A tyrosine shares a helical face with a leucine and several charged residues at the site considered here, on a pyrin domain-containing protein from Oryzias. The sequence may represent only one domain of that protein, and the binder is a 126-residue nanobody.

Target: HGIIRDEREDPPKVLLEILYSLGNENFKNFIWHVTNGGFLERFPTIPPFKLEDKRREETVTVMFQSYSVHTLKVTKIVLQEMSEYNLVDKYLTDLPEIPGE

Starting nanobody: QVQLVESGGGLVQAGGSLRLSCAVSGRTSNVLATGWFRQAPGKEREFVATIARFGDDTLYADSVKGRFTISRDTAKNMVFLQMNSLKIEDTALYYCAVKSFTFSGGILRILEYKYWGQGTQVTVSS

This is the structural model for those sequences.
């Protein structure tokens, strides 16, 4: 087992850094995928009014309110659909297994 | 609980140079940017320069563009302001400050420059 550290348990920072790494056009595409993505079979899409015209930091809040512990998994799925493989490799390679509820 | 300590101020002739340092300590994991601000006696505090924690994005006040350079040493948690071609109007108390975030109750909030150092005096003489 590896040592658990505060940085490995700070998913909102990871998501914020990912969203700031996206240019404005790719940020809009990210929002479109989260609000309209049929590929999120297990995860409901977020109603568009909650994310329409929101800044990146507000988007982090809405994502965590919608997906809770699954937020980074959903982010990975969206980024893969967008072919943002470099961001996935940099931030999301070793996501922890989410315990069943 | 971020702590900031400025150093490197002093007396310098117009046209000279100084390098200011900002040591950042405490809980730095939530820092998004570090900035330099200045305040001359009887005036409001004004923005000088910022550098983002992620990427190398910098922003400068128009009054210092081309003369001042902000930089960062991430390994040492240090931010620097190189001030060249100094003018009498650059005389001020210089502060560093951080922009950070909190995440509590599922809400991310941006803290716009809530943590400040004590300041370091720069005096430019003719």
């Amino acid at each position: 087992h590896g040592i658990i550290r505060d940085e490995r348990e700070d998913p909102p920072k990871v998501l914020l850094e990912i969203l700031y790494s996206l240019g404005n056009e790719n940020f809009k595409n990210f929002i479109w995928h989260v609000t309209n993505g049929g590929f999120l079979e297990r995860f409901p899409t977020i109603p568009p009014f909650k994310l329409e015209d929101k800044r990146r930091e507000e988007t982090v809040t809405v994502m965590f309110q919608s997906y809770s512990v699954h937020t980074l998994k959903v982010t990975k799925i969206v980024l893969q659909e967008m072919s943002e493989y470099n961001l996935v490799d940099k931030y999301l390679t070793d996501l922890p297994e989410i315990p069943g509820e | 609980q971020v702590q900031l300590v400025e150093s490197g101020g002093g007396l310098v002739q117009a046209g000279g140079s100084l390098r200011l340092s900002c040591a950042v300590s405490g809980r730095t994991s939530n820092v998004l940017a570090t900035g330099w601000f200045r305040q001359a006696p009887g005036k409001e505090r004004e923005f000088v320069a910022t550098i983002a924690r992620f990427g190398d994005d910098t922003l400068y006040a128009d009054s210092v563009k081309g003369r001042f350079t902000i930089s960062r040493d991430t390994a040492k948690n240090m931010v620097f302001l190189q001030m060249n071609s100094l003018k009498i109007e650059d005389t001020a108390l210089y502060y560093c400050a951080v922009k950070s975030f909190t995440f509590s109750g599922g809400i991310l909030r941006i803290l716009e420059y809530k943590y400040w150092g004590q300041g370091t005096q720069v005096t430019v003489s003719s």

All structures and binding outcomes are computational predictions, not measurements. Numbering is sequential along each chain and follows no antibody scheme. Each step makes substitutions in the parent, the best nanobody so far, and only an improvement replaces it. The starting nanobody cannot be placed reliably on the target.

## Step 1: CDR3

What I107→V + L108→V produces is weaker predicted binding. Both substitutions shorten aliphatic side chains, but neither parent nor variant has a dependable pose, so contacts cannot explain the result. The starting sequence remains the parent.

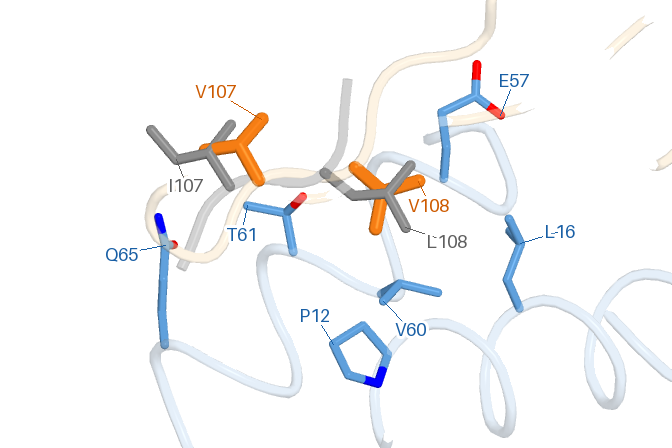
I107→V + L108→V near target L16, E57, V60 and T61, with old side chains in gray, new ones in orange and target residues in blue. Dashes in these pictures mark polar contacts in a single prediction; the description keeps to bonds found in a majority of the models.

## Step 2: CDR2

With R53→K + F54→V in place, the binder is predicted to outbind the parent. A defined pose emerges, in which V54 rests against target E17 and K53 lies near the like-charged target K13. The smaller valine may fit this helix better than phenylalanine, although neither substitution is isolated. Both are carried forward.

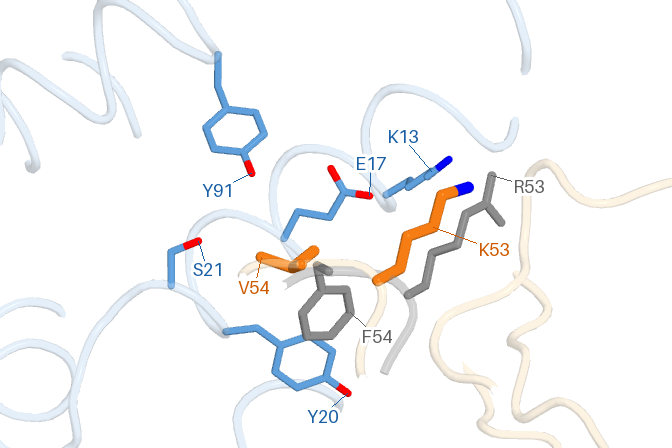
R53→K + F54→V, with target K13, E17, Y20 and S21.

## Step 3: CDR3

On the model's reading, F103→Y + L108→A is a large loss for binding. In the parent, F103 lies against target P12 and F64, while L108 contacts target L16, E57 and V60 and forms a backbone hydrogen bond to T61. The variant has no reliable pose. Either the added hydroxyl or the truncated leucine could disrupt this largely nonpolar packing. The parent stands.

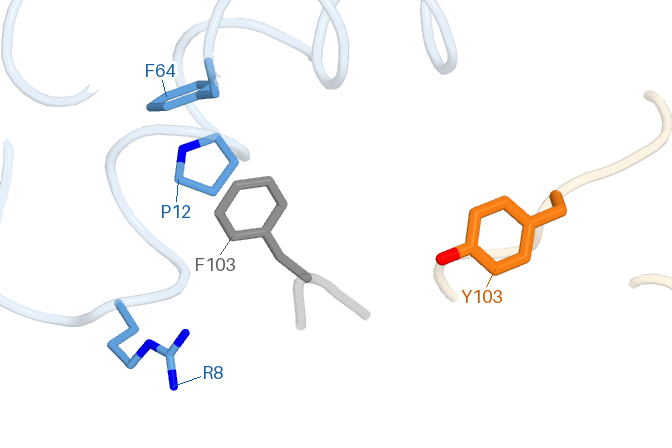
F103→Y laid onto the parent's pose, with target R8, P12 and F64.

## Step 4: CDR3

G106→V + L108→Y yields much weaker predicted binding and is discarded. Parental G106 only grazes target T61 and Q65, and the variant cannot be placed with confidence. Valine restricts a backbone that glycine leaves flexible, and tyrosine may be too bulky for the leucine's place beside target L16 and V60.

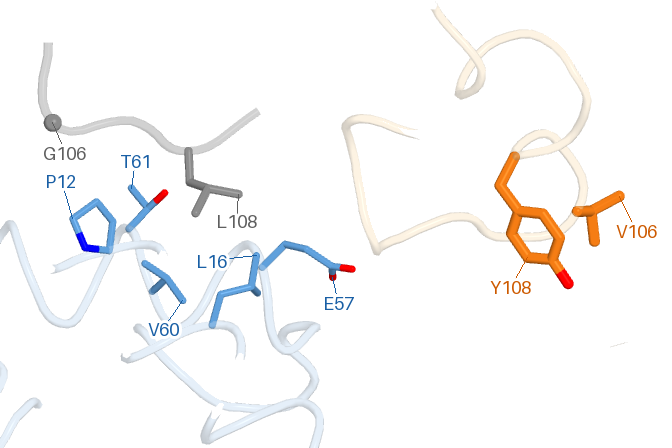
G106→V + L108→Y laid onto the parent's pose, with target L16, E57, V60 and T61.

## Step 5: CDR2 and CDR3

Carrying V54→Y + G105→Q, the binder is expected to underperform the parent, which is retained. Parental V54 contacts target E17, G105 has no persistent partner, and the variant's pose is uncertain. A poor fit for aromatic rings at position 54 would agree with step 2, but the glutamine may also contribute.

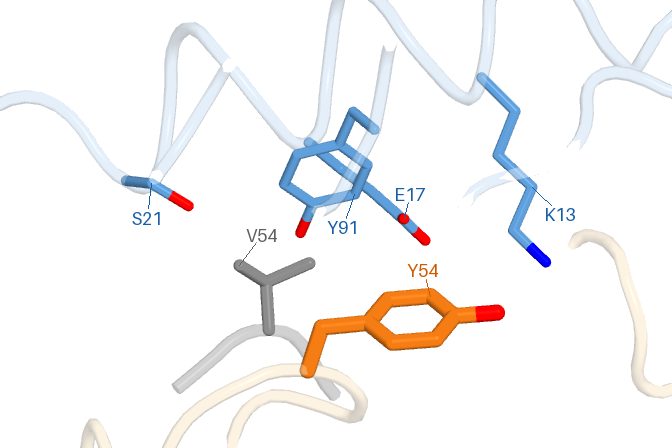
V54→Y laid onto the parent's pose, with target K13, E17 and S21.

## Step 6: CDR3

As computed, I107→V is essentially neutral for binding. Isoleucine only brushes target T61, whereas valine settles against it. Either β-branched side chain seems acceptable here, and the closer contact brings no clear advantage. The parent keeps I107.

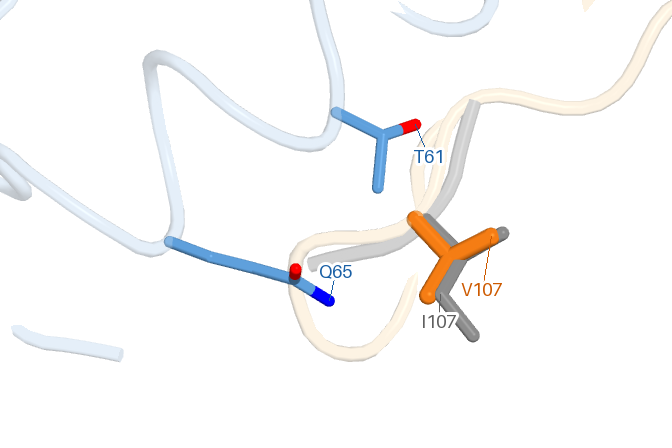
I107→V, with target T61 and Q65.

## Step 7: CDR3

The predicted result of I107→Y + L108→T is far weaker binding. Without a dependable pose, neither the light contact of I107 with target T61 nor the packing of L108 is recovered. Threonine is shorter and more polar than leucine and probably covers target L16 and V60 poorly, though the tyrosine could also interfere. Neither is kept.

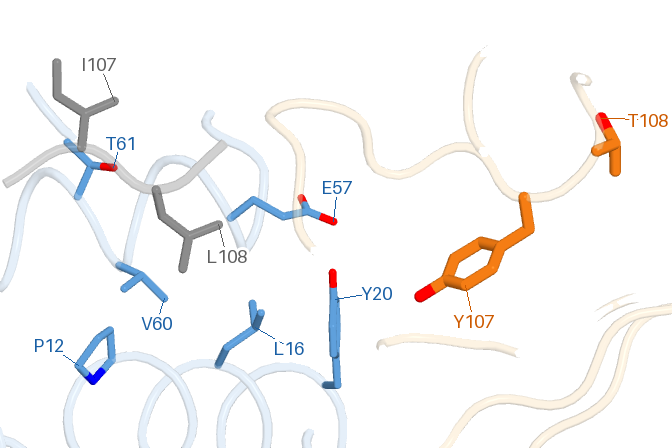
I107→Y + L108→T laid onto the parent's pose, with target L16, E57, V60 and T61.

## Step 8: CDR3

With G105→D, the binder is predicted to roughly match the parent. Neither residue makes lasting contact with the target, which plausibly explains why a new charge is tolerated here. G105 stays.

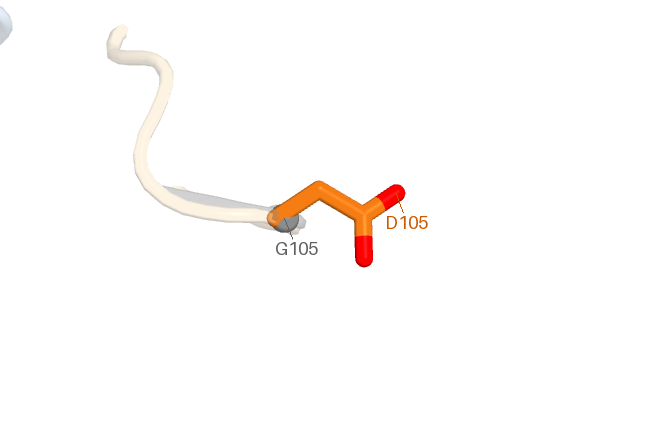
G105→D, with no target residue close enough to be drawn.

## Step 9: CDR2

In the model, K53→F is a gain for binding. The lysine sits near target K13, whereas phenylalanine has no steady partner. The benefit therefore probably comes from relieving repulsion between positive charges, with no evidence of new aromatic packing. F53 joins the parent.

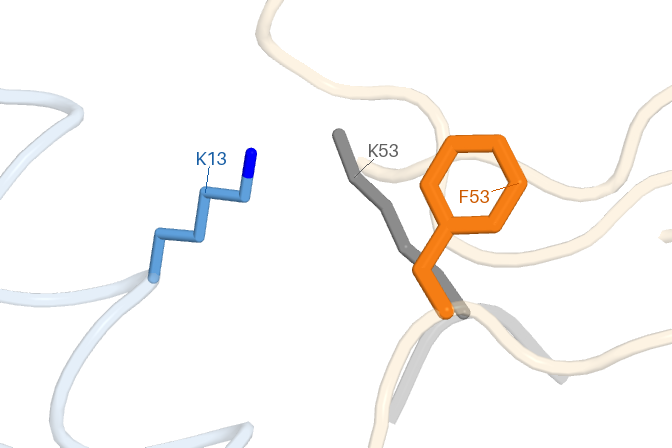
K53→F, with target K13.

## Step 10: CDR3

What F101→D produces is much weaker predicted binding. The parental ring lies against target K13, presumably along the lysine's hydrocarbon stem, and the variant lacks a credible pose. Aspartate could in principle pair with lysine, but charge complementarity apparently cannot replace the ring's surface. F101 is retained.

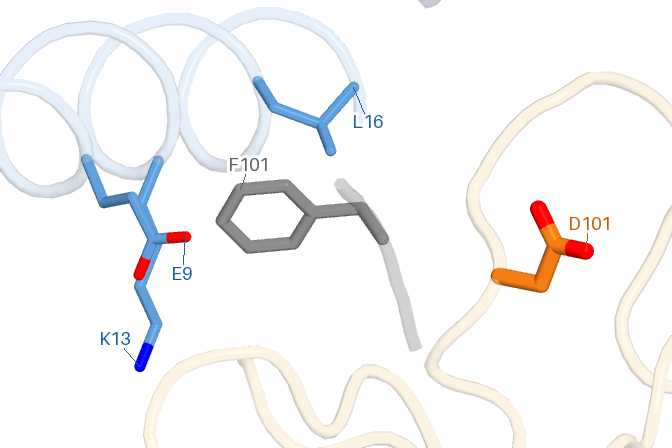
F101→D laid onto the parent's pose, with target E9, K13 and L16.

## Step 11: CDR1

With R27→Y + S29→M + V31→A, the binder is expected to fall far short of the parent. Beforehand, R27 forms a salt bridge with target E9, the S29 backbone hydrogen-bonds to target K13, and V31 has no stable contact. Afterward, the pose is unresolved. Losing the salt bridge is a plausible but unisolated cause, and all three are dropped.

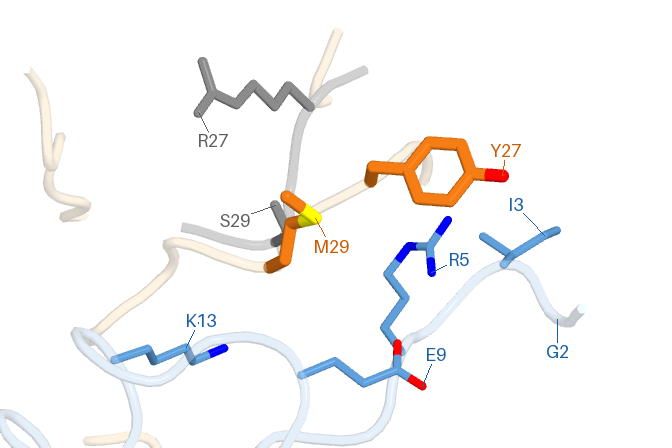
R27→Y + S29→M, with target R5, E9 and K13.

## Step 12: CDR3

By prediction, F103→N is a severe loss for binding. The contact with target P12 and F64 disappears along with any reliable pose. A small polar amide is presumably a poor partner for proline and phenylalanine rings, and this single substitution shows the predicted importance of F103. The parent is unchanged.

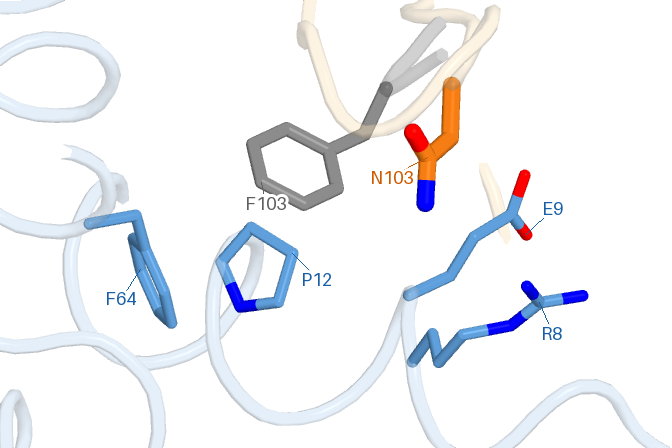
F103→N laid onto the parent's pose, with target P12 and F64.

## Step 13: CDR1 and CDR2

S29→R + N30→R + D57→I produces tighter predicted binding. R29 keeps the backbone hydrogen bond to target K13 and now lies against target D10, forming a salt bridge. R30 also pairs with D10, where asparagine had no steady partner. Binder position 57 makes no lasting contact before or after, while binder F101 gains contact with target L16. Charge pairing with the acidic loop is a likely contributor, but credit cannot be divided. All three are carried forward.

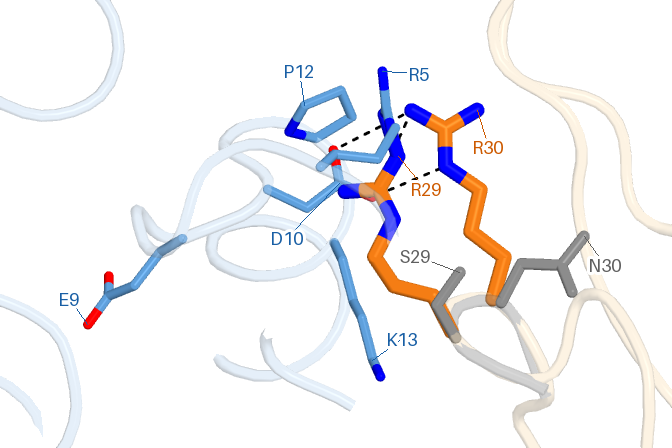
S29→R + N30→R, with target E9, D10 and K13.

## Step 14: CDR1 and CDR3

With R29→Q + F101→D + G106→R in place, the binder is computed to underperform the parent by a wide margin, and its pose becomes uncertain. The substitutions remove the R29 charge beside target D10, take the F101 ring from target K13 and L16, and add bulk near target T61 and Q65. Given step 10, F101→D alone could account for the result. None is kept.

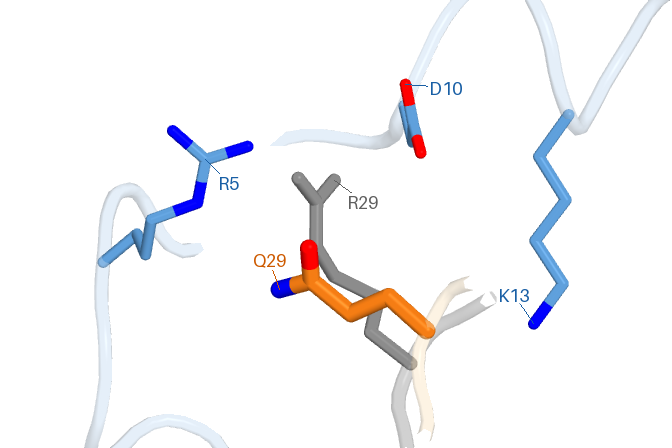
R29→Q laid onto the parent's pose, with target R5, D10 and K13.

## Step 15: CDR1 and CDR3

As modelled, L32→M + F101→L + I107→M is a major loss for binding. In the parent, L32 meets target L16 and Y20, F101 covers target K13 and L16, and I107 skims target T61. The variant has no trustworthy pose even though every replacement is hydrophobic, suggesting that shape matters at one or more of these positions. The parent stands.

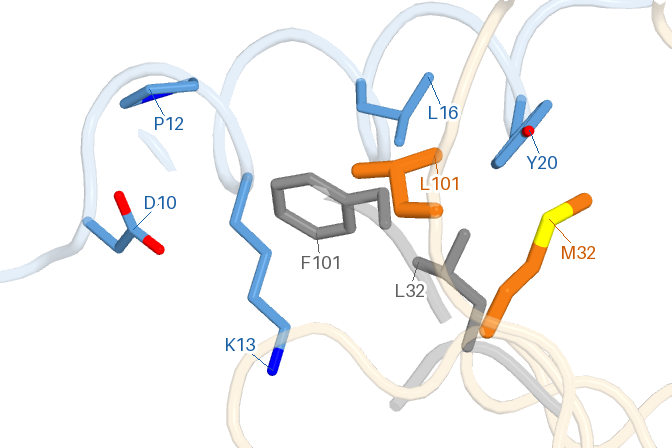
L32→M + F101→L laid onto the parent's pose, with target K13, L16 and Y20.

## Step 16: CDR1 and CDR3

L32→P + G106→R + I110→V gives far weaker predicted binding and is discarded. No reliable pose remains. Proline may distort CDR1 where L32 meets target L16 and Y20, arginine may constrain CDR3 near target T61, and valine shortens the side chain that contacts target E57. Their effects cannot be separated.

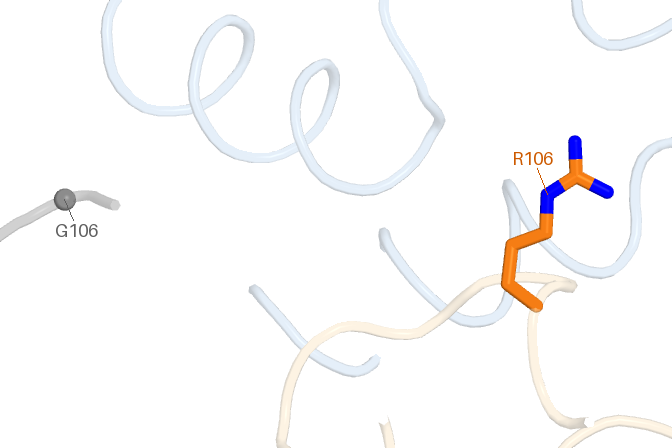
G106→R laid onto the parent's pose, with no target residue close enough to be drawn.

## Step 17: CDR1 and CDR3

Bearing R29→H + I107→V, the binder is predicted to outbind the parent. H29 preserves the backbone hydrogen bond to target K13 but gives up the arginine's packing and salt bridge with D10. V107 moves into closer contact with target T61. The valine was neutral in step 6, which hints at a role for histidine, although that parent differed and the contacts do not clearly explain the gain. Both are carried forward.

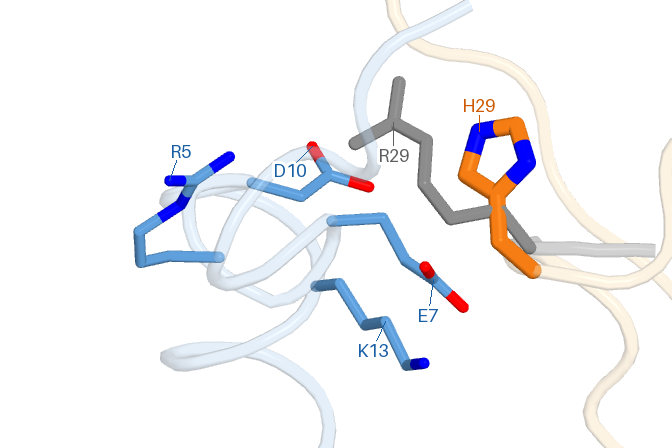
R29→H, with target E7, D10 and K13.

## Step 18: CDR1 and CDR3

On the model's reading, R30→H + I110→N is a large loss for binding. Parental R30 forms a salt bridge with target D10 and I110 rests against target E57, whereas the variant cannot be placed reliably. Histidine is shorter and mostly uncharged, and asparagine offers less nonpolar surface, so either could be responsible. The parent is retained.

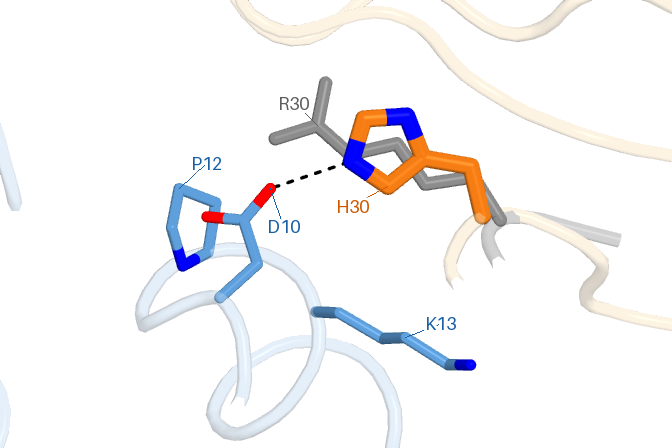
R30→H laid onto the parent's pose, with target D10, P12 and K13.

## Resulting design and target preferences

The best design, from step 17, differs from the start by S29→H + N30→R + R53→F + F54→V + D57→I + I107→V. Its predicted binding is far better than that of the starting nanobody, and its interface is modelled with moderate confidence.

Final nanobody: QVQLVESGGGLVQAGGSLRLSCAVSGRTHRVLATGWFRQAPGKEREFVATIAFVGDITLYADSVKGRFTISRDTAKNMVFLQMNSLKIEDTALYYCAVKSFTFSGGVLRILEYKYWGQGTQVTVSS

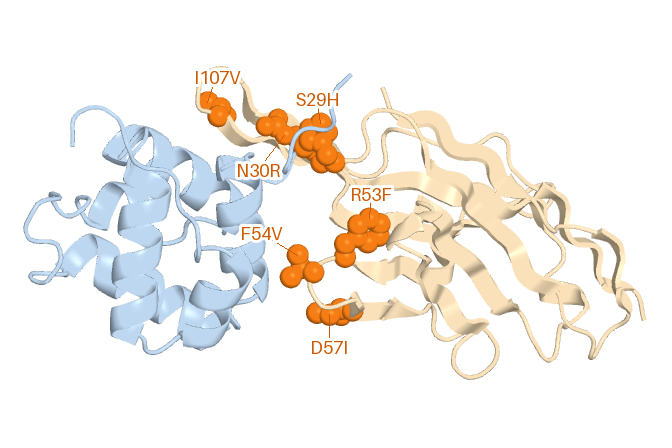
The whole final complex, with the target in pale blue, the binder in pale orange and side chains that differ from the start as orange spheres.

The predictions favor nonpolar coverage of the target's helices. The clearest evidence supports binder F101 against target K13 and L16, and binder F103 against target P12 and F64. They also favor keeping binder L108 against target L16, E57 and V60, L32 against target L16 and Y20, and I110 against target E57, although none of these is varied alone. Compact aliphatic residues suit binder position 54, against target E17, Y20 and S21, and position 107, against target T61.

Around this core, the favored design pairs binder R30 with target D10 and forms backbone hydrogen bonds from binder positions 29 and 108 to target K13 and T61, respectively. A second positive charge at position 29 appears unnecessary. The predictions argue against a positive charge at binder position 53 and small polar residues at 101 or 103. More tentatively, they disfavor aromatic bulk at 54 and any replacement of G106 or L108.